The target was a lysozyme inhibitor LprI-like N-terminal domain-containing protein from Mannheimia.

Target sequence: MKKYALLIMLPAMATAEVNYSSTFIKCRSNESNNVDLANCISEETNRQEKRLNKVYNQYLKTLSPNHSKAFKEAQRAWIKYKDLSVKAAAMEYEGGSLAGISSSYKYMDMTIEKADEIEKLLKEANSR

Starting antibody Fv, numbered sequentially along each chain: VH: EVQLLESGGGLVQPGGSLRLSCAASGFTSDLRAMNWVRQAPGKGLEWVSSIRVIIGFTYYADSVKGRFTISRDNSKNTLYLQMNSLRAEDTAVYYCAGSESSSNFHVWGQGTTVTVSS VL: DIQMTQSPSSLSASVGDRVTITCRSSQRIDDDLNWYQQKPGKAPKLLIFVADILQSGVPSRFRGSGSETDFTLTISGLQPEDSATYYCQQYESLPLTFGGGTKVEIK

Modelled complex:
Amino acid sequence: MKKYALLIMLPAMATAEVNYSSTFIKCRSNESNNVDLANCISEETNRQEKRLNKVYNQYLKTLSPNHSKAFKEAQRAWIKYKDLSVKAAAMEYEGGSLAGISSSYKYMDMTIEKADEIEKLLKEANSR
Amino acid sequence: EVQLLESGGGLVQPGGSLRLSCAASGFTSDLRAMNWVRQAPGKGLEWVSSIRVIIGFTYYADSVKGRFTISRDNSKNTLYLQMNSLRAEDTAVYYCAGSESSSNFHVWGQGTTVTVSS
Amino acid sequence: DIQMTQSPSSLSASVGDRVTITCRSSQRIDDDLNWYQQKPGKAPKLLIFVADILQSGVPSRFRGSGSETDFTLTISGLQPEDSATYYCQQYESLPLTFGGGTKVEIK
């Protein structure tokens, strides 16, 4: 019998990984339990929420009043969507410690993705 | 249009305990984190503790870590600060503050006074 | 911990004056800085975040500037209602820390 299950597990889908900071990648690679991983996620979430808040407010300053209003409304809807998505992610593990990690990852990942999206919009606005 | 109201302050002896509450009302869906900030008589502002609303991560100043516990009751939109092993230097007005991130306190309550005195 | 040093600790100025308050951090904090106004017996009020972005509803006579370690709050055309204590606060890293405050009095 051949043992190739390890080869199948190694190529985790290399696509769609969120652009984590180098600090988070290092933190995650050194951790050995869920408490330490939760701390890594907490610190990265702090960094990425700061970035999201910064790029969001800077981008709003580049917009006309009507465009700014529409963008704020979209952001409020996205916040509601994120909150529900995080709740759904927690339910995959029925309230265990993995539910906390799963929901925390989802919160962090969605924050990073939105910050990346708005940062791109800001750079495009500044190049015009 | 978020309103915050603190309660539970009072006079307590050193080593005693006290629980502060902060009731949030109005358009609370915009609050992403809730915070305790204190101000000793005649002194400046000092951050004490924070909790993220959705994911529940908690953070503490070193001066209170192990003695104070921040928590939130989602069903009541109420923030708590359980203060144990109180010391004279914990005497302050305690403010509840709300933020869109963990850091920019855009809404504040009026504060509740804690006096720790023998 | 990041120490925030404000100067001056107090000042006295006339209505219409230009007032400048400085805040220096003990280490680089990018532009992760807020300014608050606090009147006697009242809770603080956020004026400026990200070093230079005015909070909604704050008069345009308030302006923030600076980055890294040196930050400034400027009030152009001081008004009687601006009599208050002003605090800077960094949020680059925990613990969040405030400056010692600058008391602004009207002559």

All structures and binding outcomes here were computed, and none was measured.

The first mutant combined heavy Tyr59→Asp and heavy Ser102→Ile. The tyrosine had hydrogen-bonded to target Ser42, while the serine only grazed target Asn46 and Glu49. Predicted affinity was about unchanged, so the starting design remained the parent. Asp59 made no lasting contact and Ile102 just brushed Asn46, so either the hydrogen bond mattered little or the edits offset each other.

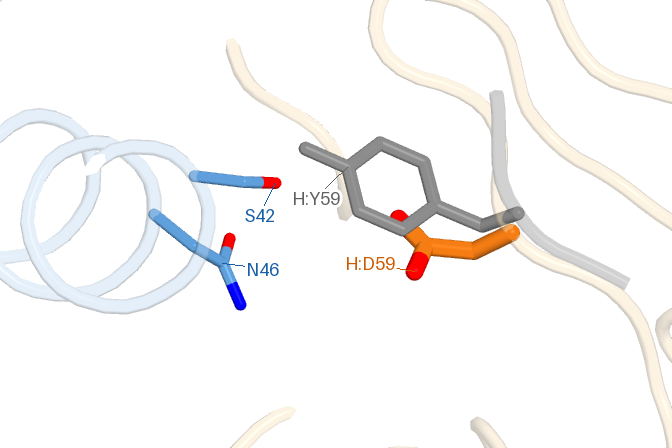
Heavy Tyr59→Asp near target Ser42 and Asn46, with the old side chain gray, the new one orange and target residues blue. Dashes in these pictures mark polar contacts in a single prediction; the text follows the consensus of the predictions, so the two can differ.

Light Ile53→Asn replaced a CDR-L2 residue that lay against target Asn57. This mutant was predicted to bind far more tightly and became the parent. The asparagine hydrogen-bonded to target Lys61, and an amide probably suited this polar patch better than a hydrocarbon did.

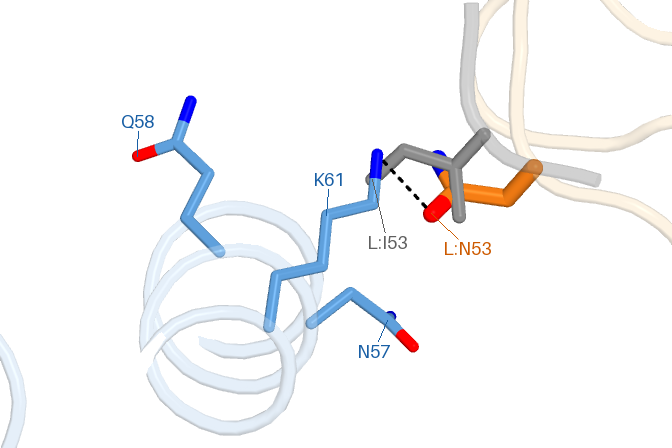
Light Ile53→Asn with target Asn57, Gln58 and Lys61.

Next came heavy Ser103→Ala, at a position without a stable contact, and light Tyr91→Val, which removed a ring resting on target Lys50. The pair was inferior by the score and was dropped. Ala103 made no contact either, while Val91 had only a backbone hydrogen bond to Lys50. Lost packing along the lysine was the likelier cause, though it was not tested separately.

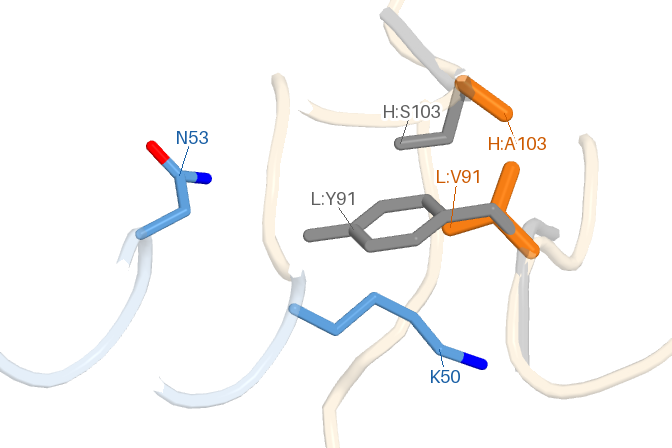
Light Tyr91→Val and heavy Ser103→Ala with target Lys50 and Asn53.

Heavy Tyr59→Thr revisited the CDR-H2 hydrogen bond to target Ser42, this time as a lone edit. Predicted affinity was far lower. Threonine has a hydroxyl but lacks tyrosine's reach, and it made no lasting contact. Yet aspartate had lost the same bond without penalty, in an earlier parent and alongside another edit, so that bond could not be the whole explanation.

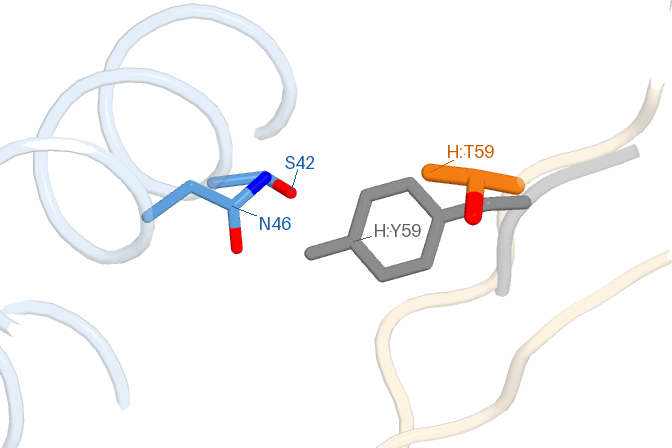
Heavy Tyr59→Thr beside target Ser42 and Asn46.

The following mutant carried heavy Ser99→Gly, heavy Asn104→His, light Asp31→Gly and light Leu96→Glu. Of the old residues, only Asp31 engaged the target, through packing and a salt bridge with Lys54. The mutant was predicted to bind better, and all four edits passed into the new parent.

Neither glycine held a contact and His104 skimmed target Asn53, but Glu96 formed a salt bridge with target Lys50. CDR-H2 also resettled: heavy Ile55 and Phe57 gained target Ser103 and Thr45 respectively, heavy Ile54 left target Val86 and Tyr107, and heavy Tyr59 now bonded to the backbone of target Ser42. The new charge pair may have helped, but no edit could be credited alone.

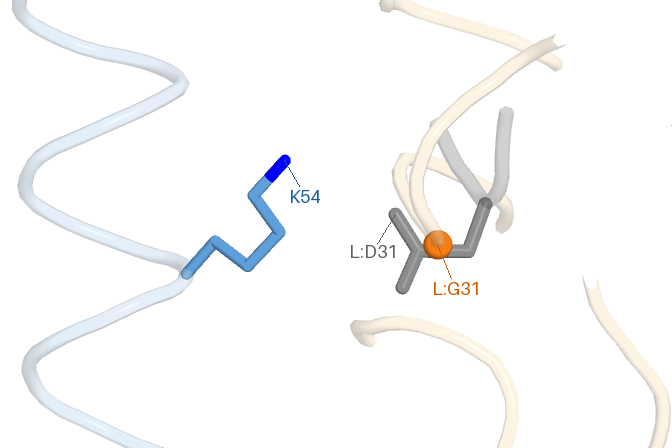
Light Asp31→Gly next to target Lys54.

Heavy Arg32→Ser, heavy Ser102→Val, light Asp30→Glu and light Phe49→His were then made together. Arg32 had lain on target Ile79 and paired with Asp83, close to the like charge of Lys82. Ser102 had hydrogen-bonded to target Glu49 and Lys50, Asp30 had paired with target Lys54, and the framework Phe49 had covered target Asn57. The mutant was predicted to bind much more weakly.

Val102 leaned on Glu49 without a hydrogen bond, the other replacements made only glancing contacts, and light Glu96 lost its salt bridge. The losses probably added up. Even Glu30, which kept the charge, failed to reproduce the aspartate's hold on Lys54.

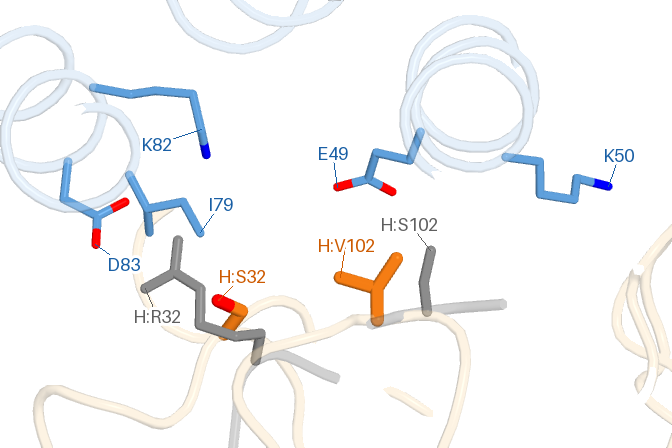
Heavy Arg32→Ser and Ser102→Val among target Glu49, Lys50, Ile79, Lys82 and Asp83.

Heavy Arg32→His and light Asp30→Ser changed two of those positions again, the salt-bridge partners of target Asp83 and Lys54. Predicted affinity was lower, and the parent stayed. His32 hydrogen-bonded to target Glu49 and Tyr107 instead, Ser30 hydrogen-bonded to Lys54, and heavy Ser103 lost its bond to target Asn53. Neutral hydrogen bonds apparently did not make up for the charge pairs.

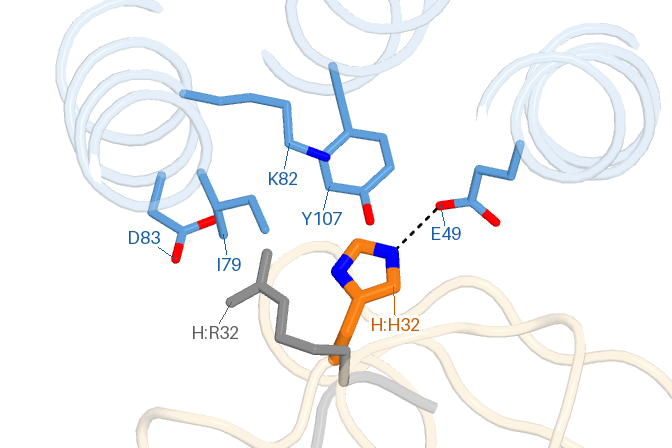
Heavy Arg32→His with target Glu49, Ile79, Lys82, Asp83 and Tyr107.

Heavy Ser103→Ala was then tried by itself, in a parent where this CDR-H3 serine touched and hydrogen-bonded to target Asn53. The score hardly moved, and the edit was not kept. Alanine nestled against target Lys50 and Asn53, suggesting that the hydroxyl was dispensable and pointing to light Tyr91→Val as the costlier half of the earlier pair.

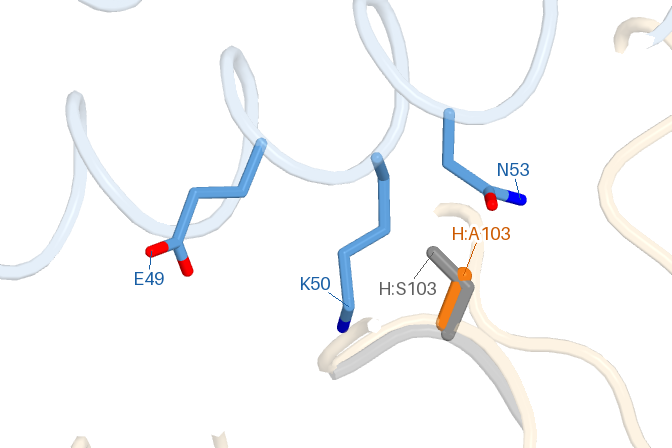
Heavy Ser103→Ala near target Glu49, Lys50 and Asn53.

Light Leu94→Arg put a positive charge where a CDR-L3 leucine had rested on target Asn46. The mutant was predicted to bind about as well as the parent and was set aside. Arginine formed a salt bridge with target Glu43, while CDR-H2 traded some contacts for others. The charge pair may merely have repaid the lost packing and the cost of shedding water.

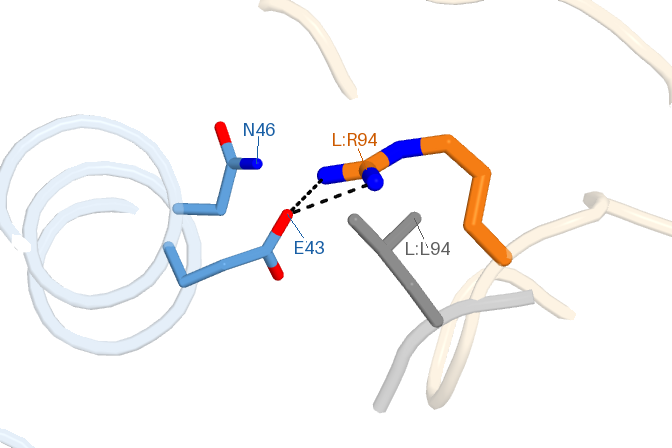
Light Leu94→Arg with target Glu43 and Asn46.

Another mutant joined heavy Phe57→Ile to heavy Ser102→Lys. The phenylalanine had spanned target Ile41, Ser42, Thr45 and Ser104, and the serine had bonded to target Glu49 and Lys50. It was far inferior by the score. The complex could not be modelled with confidence, so there were no new contacts to interpret. Losing the ring and placing a lysine near target Lys50 were both plausible causes.

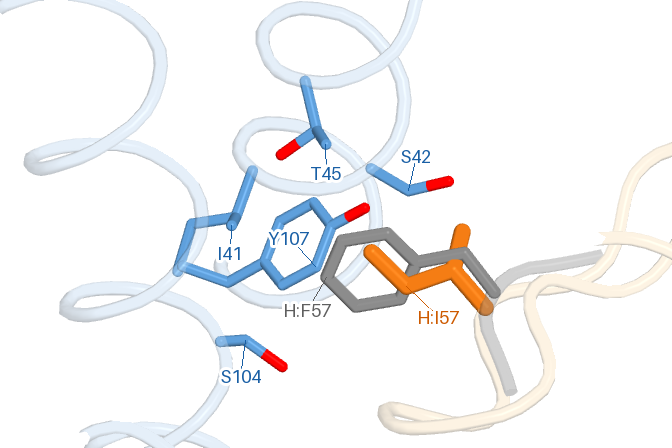
Heavy Phe57→Ile with target Ile41, Ser42, Thr45, Ser104 and Tyr107.

Heavy Ser103→Thr added a methyl group to the serine bonded to target Asn53. Predicted affinity stayed level, and the serine was retained. Threonine preserved the hydrogen bond and also touched target Lys50, while light Glu96 lost its salt bridge to that lysine. The position seemed to accept various small residues, and the Glu96 bridge looked less than essential.

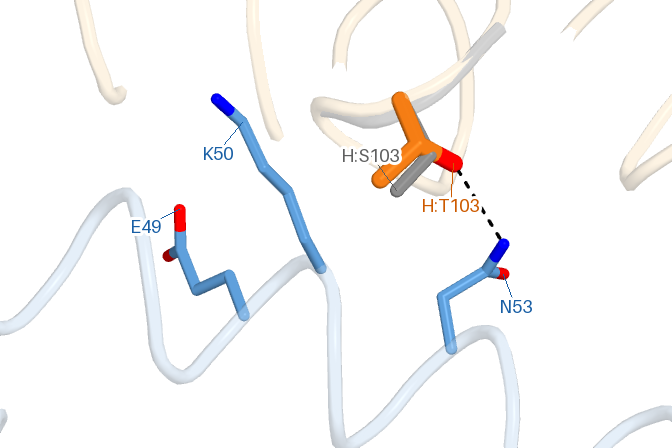
Heavy Ser103→Thr beside target Glu49, Lys50 and Asn53.

Heavy Arg52→Tyr replaced a CDR-H2 arginine that hydrogen-bonded to target Asn46 and paired with Glu49, but also sat near the positive Lys50. The two designs were comparable by the score, so the parent stood. Tyrosine kept the Asn46 bond and lay against target Thr45, Glu49 and Tyr107, although heavy Ser102 and Ser103 lost hydrogen bonds. Added packing and reduced repulsion probably balanced what was given up.

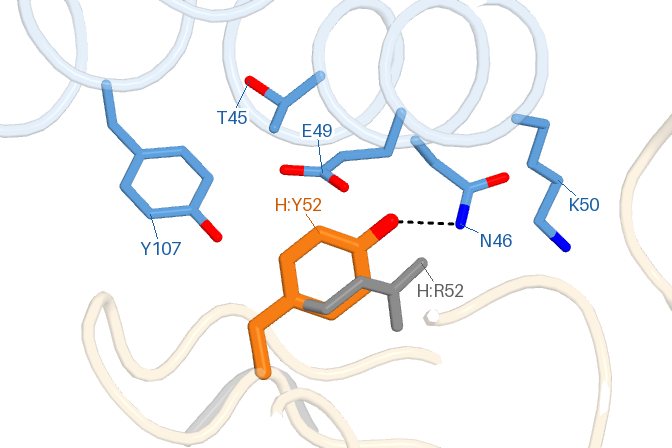
Heavy Arg52→Tyr among target Thr45, Asn46, Glu49, Lys50 and Tyr107.

Heavy Arg52→Gln changed that arginine again, now with heavy Ser101→Lys, light Phe49→Met and light Asp52→Glu. Those three residues had respectively hydrogen-bonded to target Asn53, covered Asn57 and paired with Lys61. This mutant was predicted to bind far worse.

The antibody shifted on the target. Gln52 bonded to target Glu49 and Tyr107, and light Glu52 kept the Lys61 bridge, but Met49 lost contact and Lys101 only grazed target Asn53 and Tyr56. Heavy Ser102 and Ser103 also lost their hold. A long lysine may have unseated CDR-H3, though the edits could not be separated.

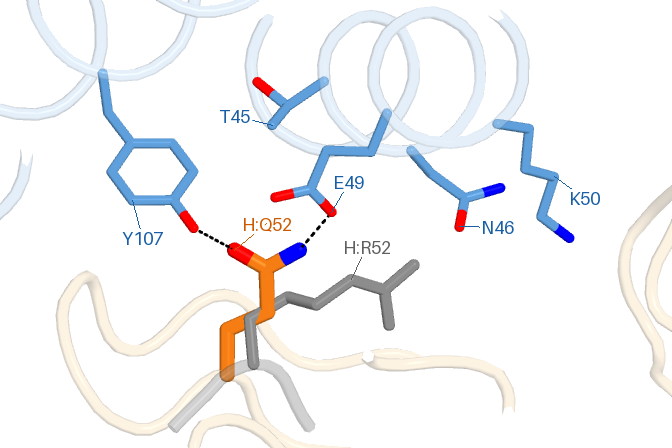
Heavy Arg52→Gln with target Thr45, Asn46, Glu49, Lys50 and Tyr107.

Heavy Phe57→Leu, made alone, exchanged the ring over target Ile41, Ser42, Thr45 and Ser104 for a branched side chain. Predicted affinity was much lower. Leucine reached only Ser42 and Thr45, and neighbouring heavy Ile55 lost target Ser103. As the isoleucine mutant had also suggested, this site seemed to need a broad, flat ring as well as hydrophobicity.

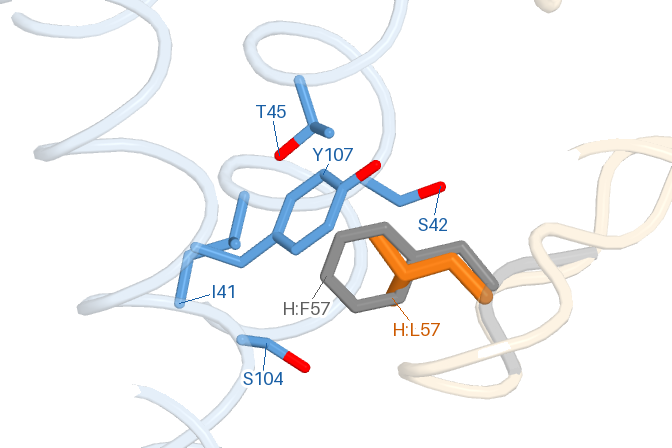
Heavy Phe57→Leu against target Ile41, Ser42, Thr45, Ser104 and Tyr107.

Heavy His106→Asp was paired with light Asp32→Tyr. The histidine had no stable contact, and the CDR-L1 aspartate by now only brushed target Lys50 and Lys54. The mutant was predicted to bind more tightly and became the parent.

Asp106 stayed clear of the target, whereas Tyr32 lay across target Lys50, Arg51 and Lys54. Light Asp52 gained a backbone hydrogen bond to target Lys61, and heavy Ser103 lost its bond to target Asn53. Aromatic rings suit the long stems and cationic tips of basic residues, which made Tyr32 the likelier contributor, though it was not isolated.

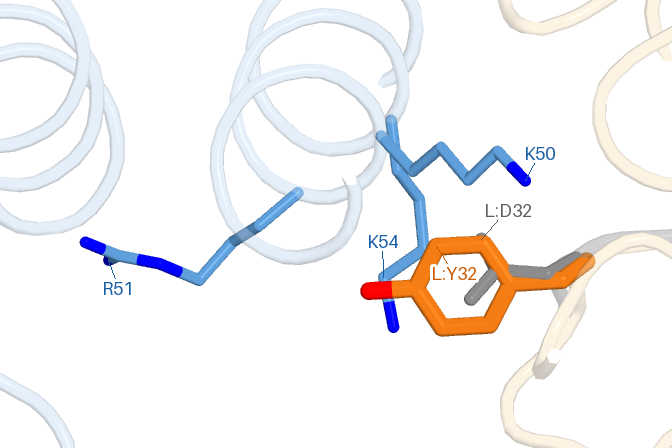
Light Asp32→Tyr with target Lys50, Arg51 and Lys54.

Light Tyr32→Trp then enlarged the ring lying on those basic residues. By the score it was greatly inferior. Tryptophan kept target Lys50 and Lys54 but missed Arg51, light Val50 moved from target Lys54 to Asn57, and light Asp52 lost its backbone bond. The bulkier ring probably fitted poorly and disturbed CDR-L2.

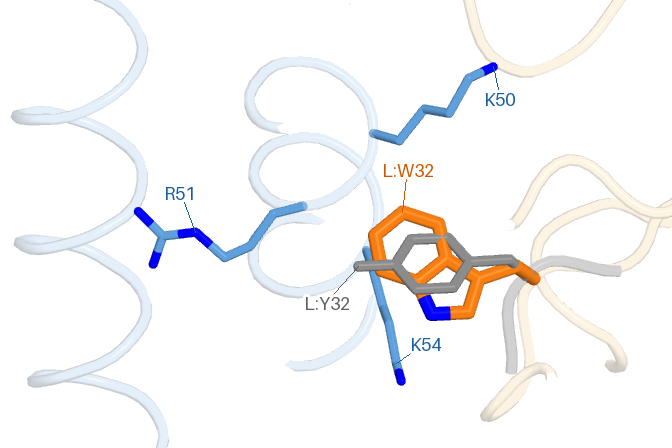
Light Tyr32→Trp beside target Lys50, Arg51 and Lys54.

Heavy Arg52→Thr was combined with light Tyr32→Leu, light Phe49→Leu and light Glu96→Val. Arg52 had held target Asn46 and Glu49, Tyr32 the basic cluster, Phe49 target Asn57 and Glu96 target Lys50. The mutant was predicted to bind far more weakly and was discarded.

Leu32, like tryptophan, touched Lys50 and Lys54 but not Arg51, and the other replacements made no lasting contact. CDR-H3 also lost polar links to target Glu49, Asn53 and Arg76. Small packing gains by light Asp30 and Val50 evidently could not offset such widespread losses.

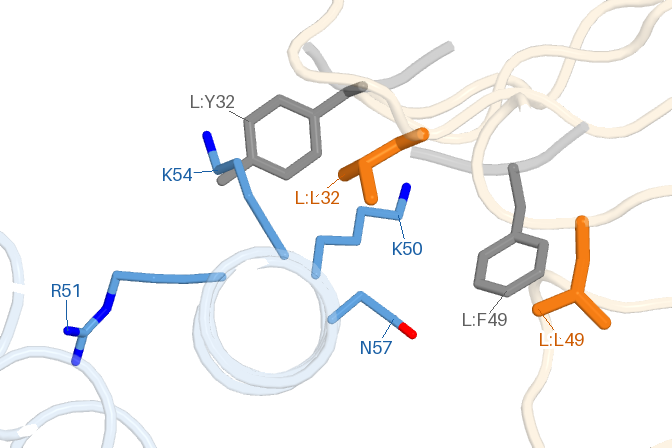
Light Tyr32→Leu and Phe49→Leu with target Lys50, Arg51, Lys54 and Asn57.

The best design overall was therefore the parent carrying heavy Ser99→Gly, Asn104→His and His106→Asp, with light Asp31→Gly, Asp32→Tyr, Ile53→Asn and Leu96→Glu. It had a confidently modelled interface and was predicted to bind far better than the starting antibody.

Its sequence was: VH: EVQLLESGGGLVQPGGSLRLSCAASGFTSDLRAMNWVRQAPGKGLEWVSSIRVIIGFTYYADSVKGRFTISRDNSKNTLYLQMNSLRAEDTAVYYCAGGESSSHFDVWGQGTTVTVSS VL: DIQMTQSPSSLSASVGDRVTITCRSSQRIDGYLNWYQQKPGKAPKLLIFVADNLQSGVPSRFRGSGSETDFTLTISGLQPEDSATYYCQQYESLPETFGGGTKVEIK

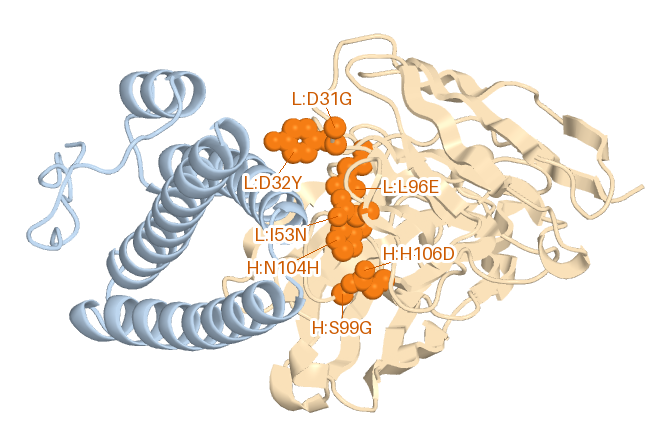
The final complex, with the target pale blue, the binder pale orange and side chains that differ from the start as orange spheres.

On this helical surface, the predictions favored well-fitted aromatic rings supported by charge pairs. The clearest preferences were phenylalanine at heavy 57, over target Ile41, Ser42, Thr45 and Ser104, and tyrosine at light 32, across target Lys50, Arg51 and Lys54. Tyrosine at heavy 59 had mixed support, while light Tyr91 and Phe49 were tested only alongside other edits. Asparagine was strongly preferred to isoleucine at light 53, although its bond to target Lys61 was absent from the final model.

The favored design met target Lys54, Lys61 and Lys50 with acids at light 30, 52 and 96, target Arg76 with heavy Glu100, and target Asp83 with heavy Arg32. Heavy 52 accepted arginine or tyrosine, both able to reach target Asn46. Small residues suited heavy 101 to 103, near target Glu49 and Asn53. The predictions argued against replacing the contact rings with aliphatic side chains, enlarging light Tyr32, putting lysines into that stretch of CDR-H3, or removing several polar contacts at once.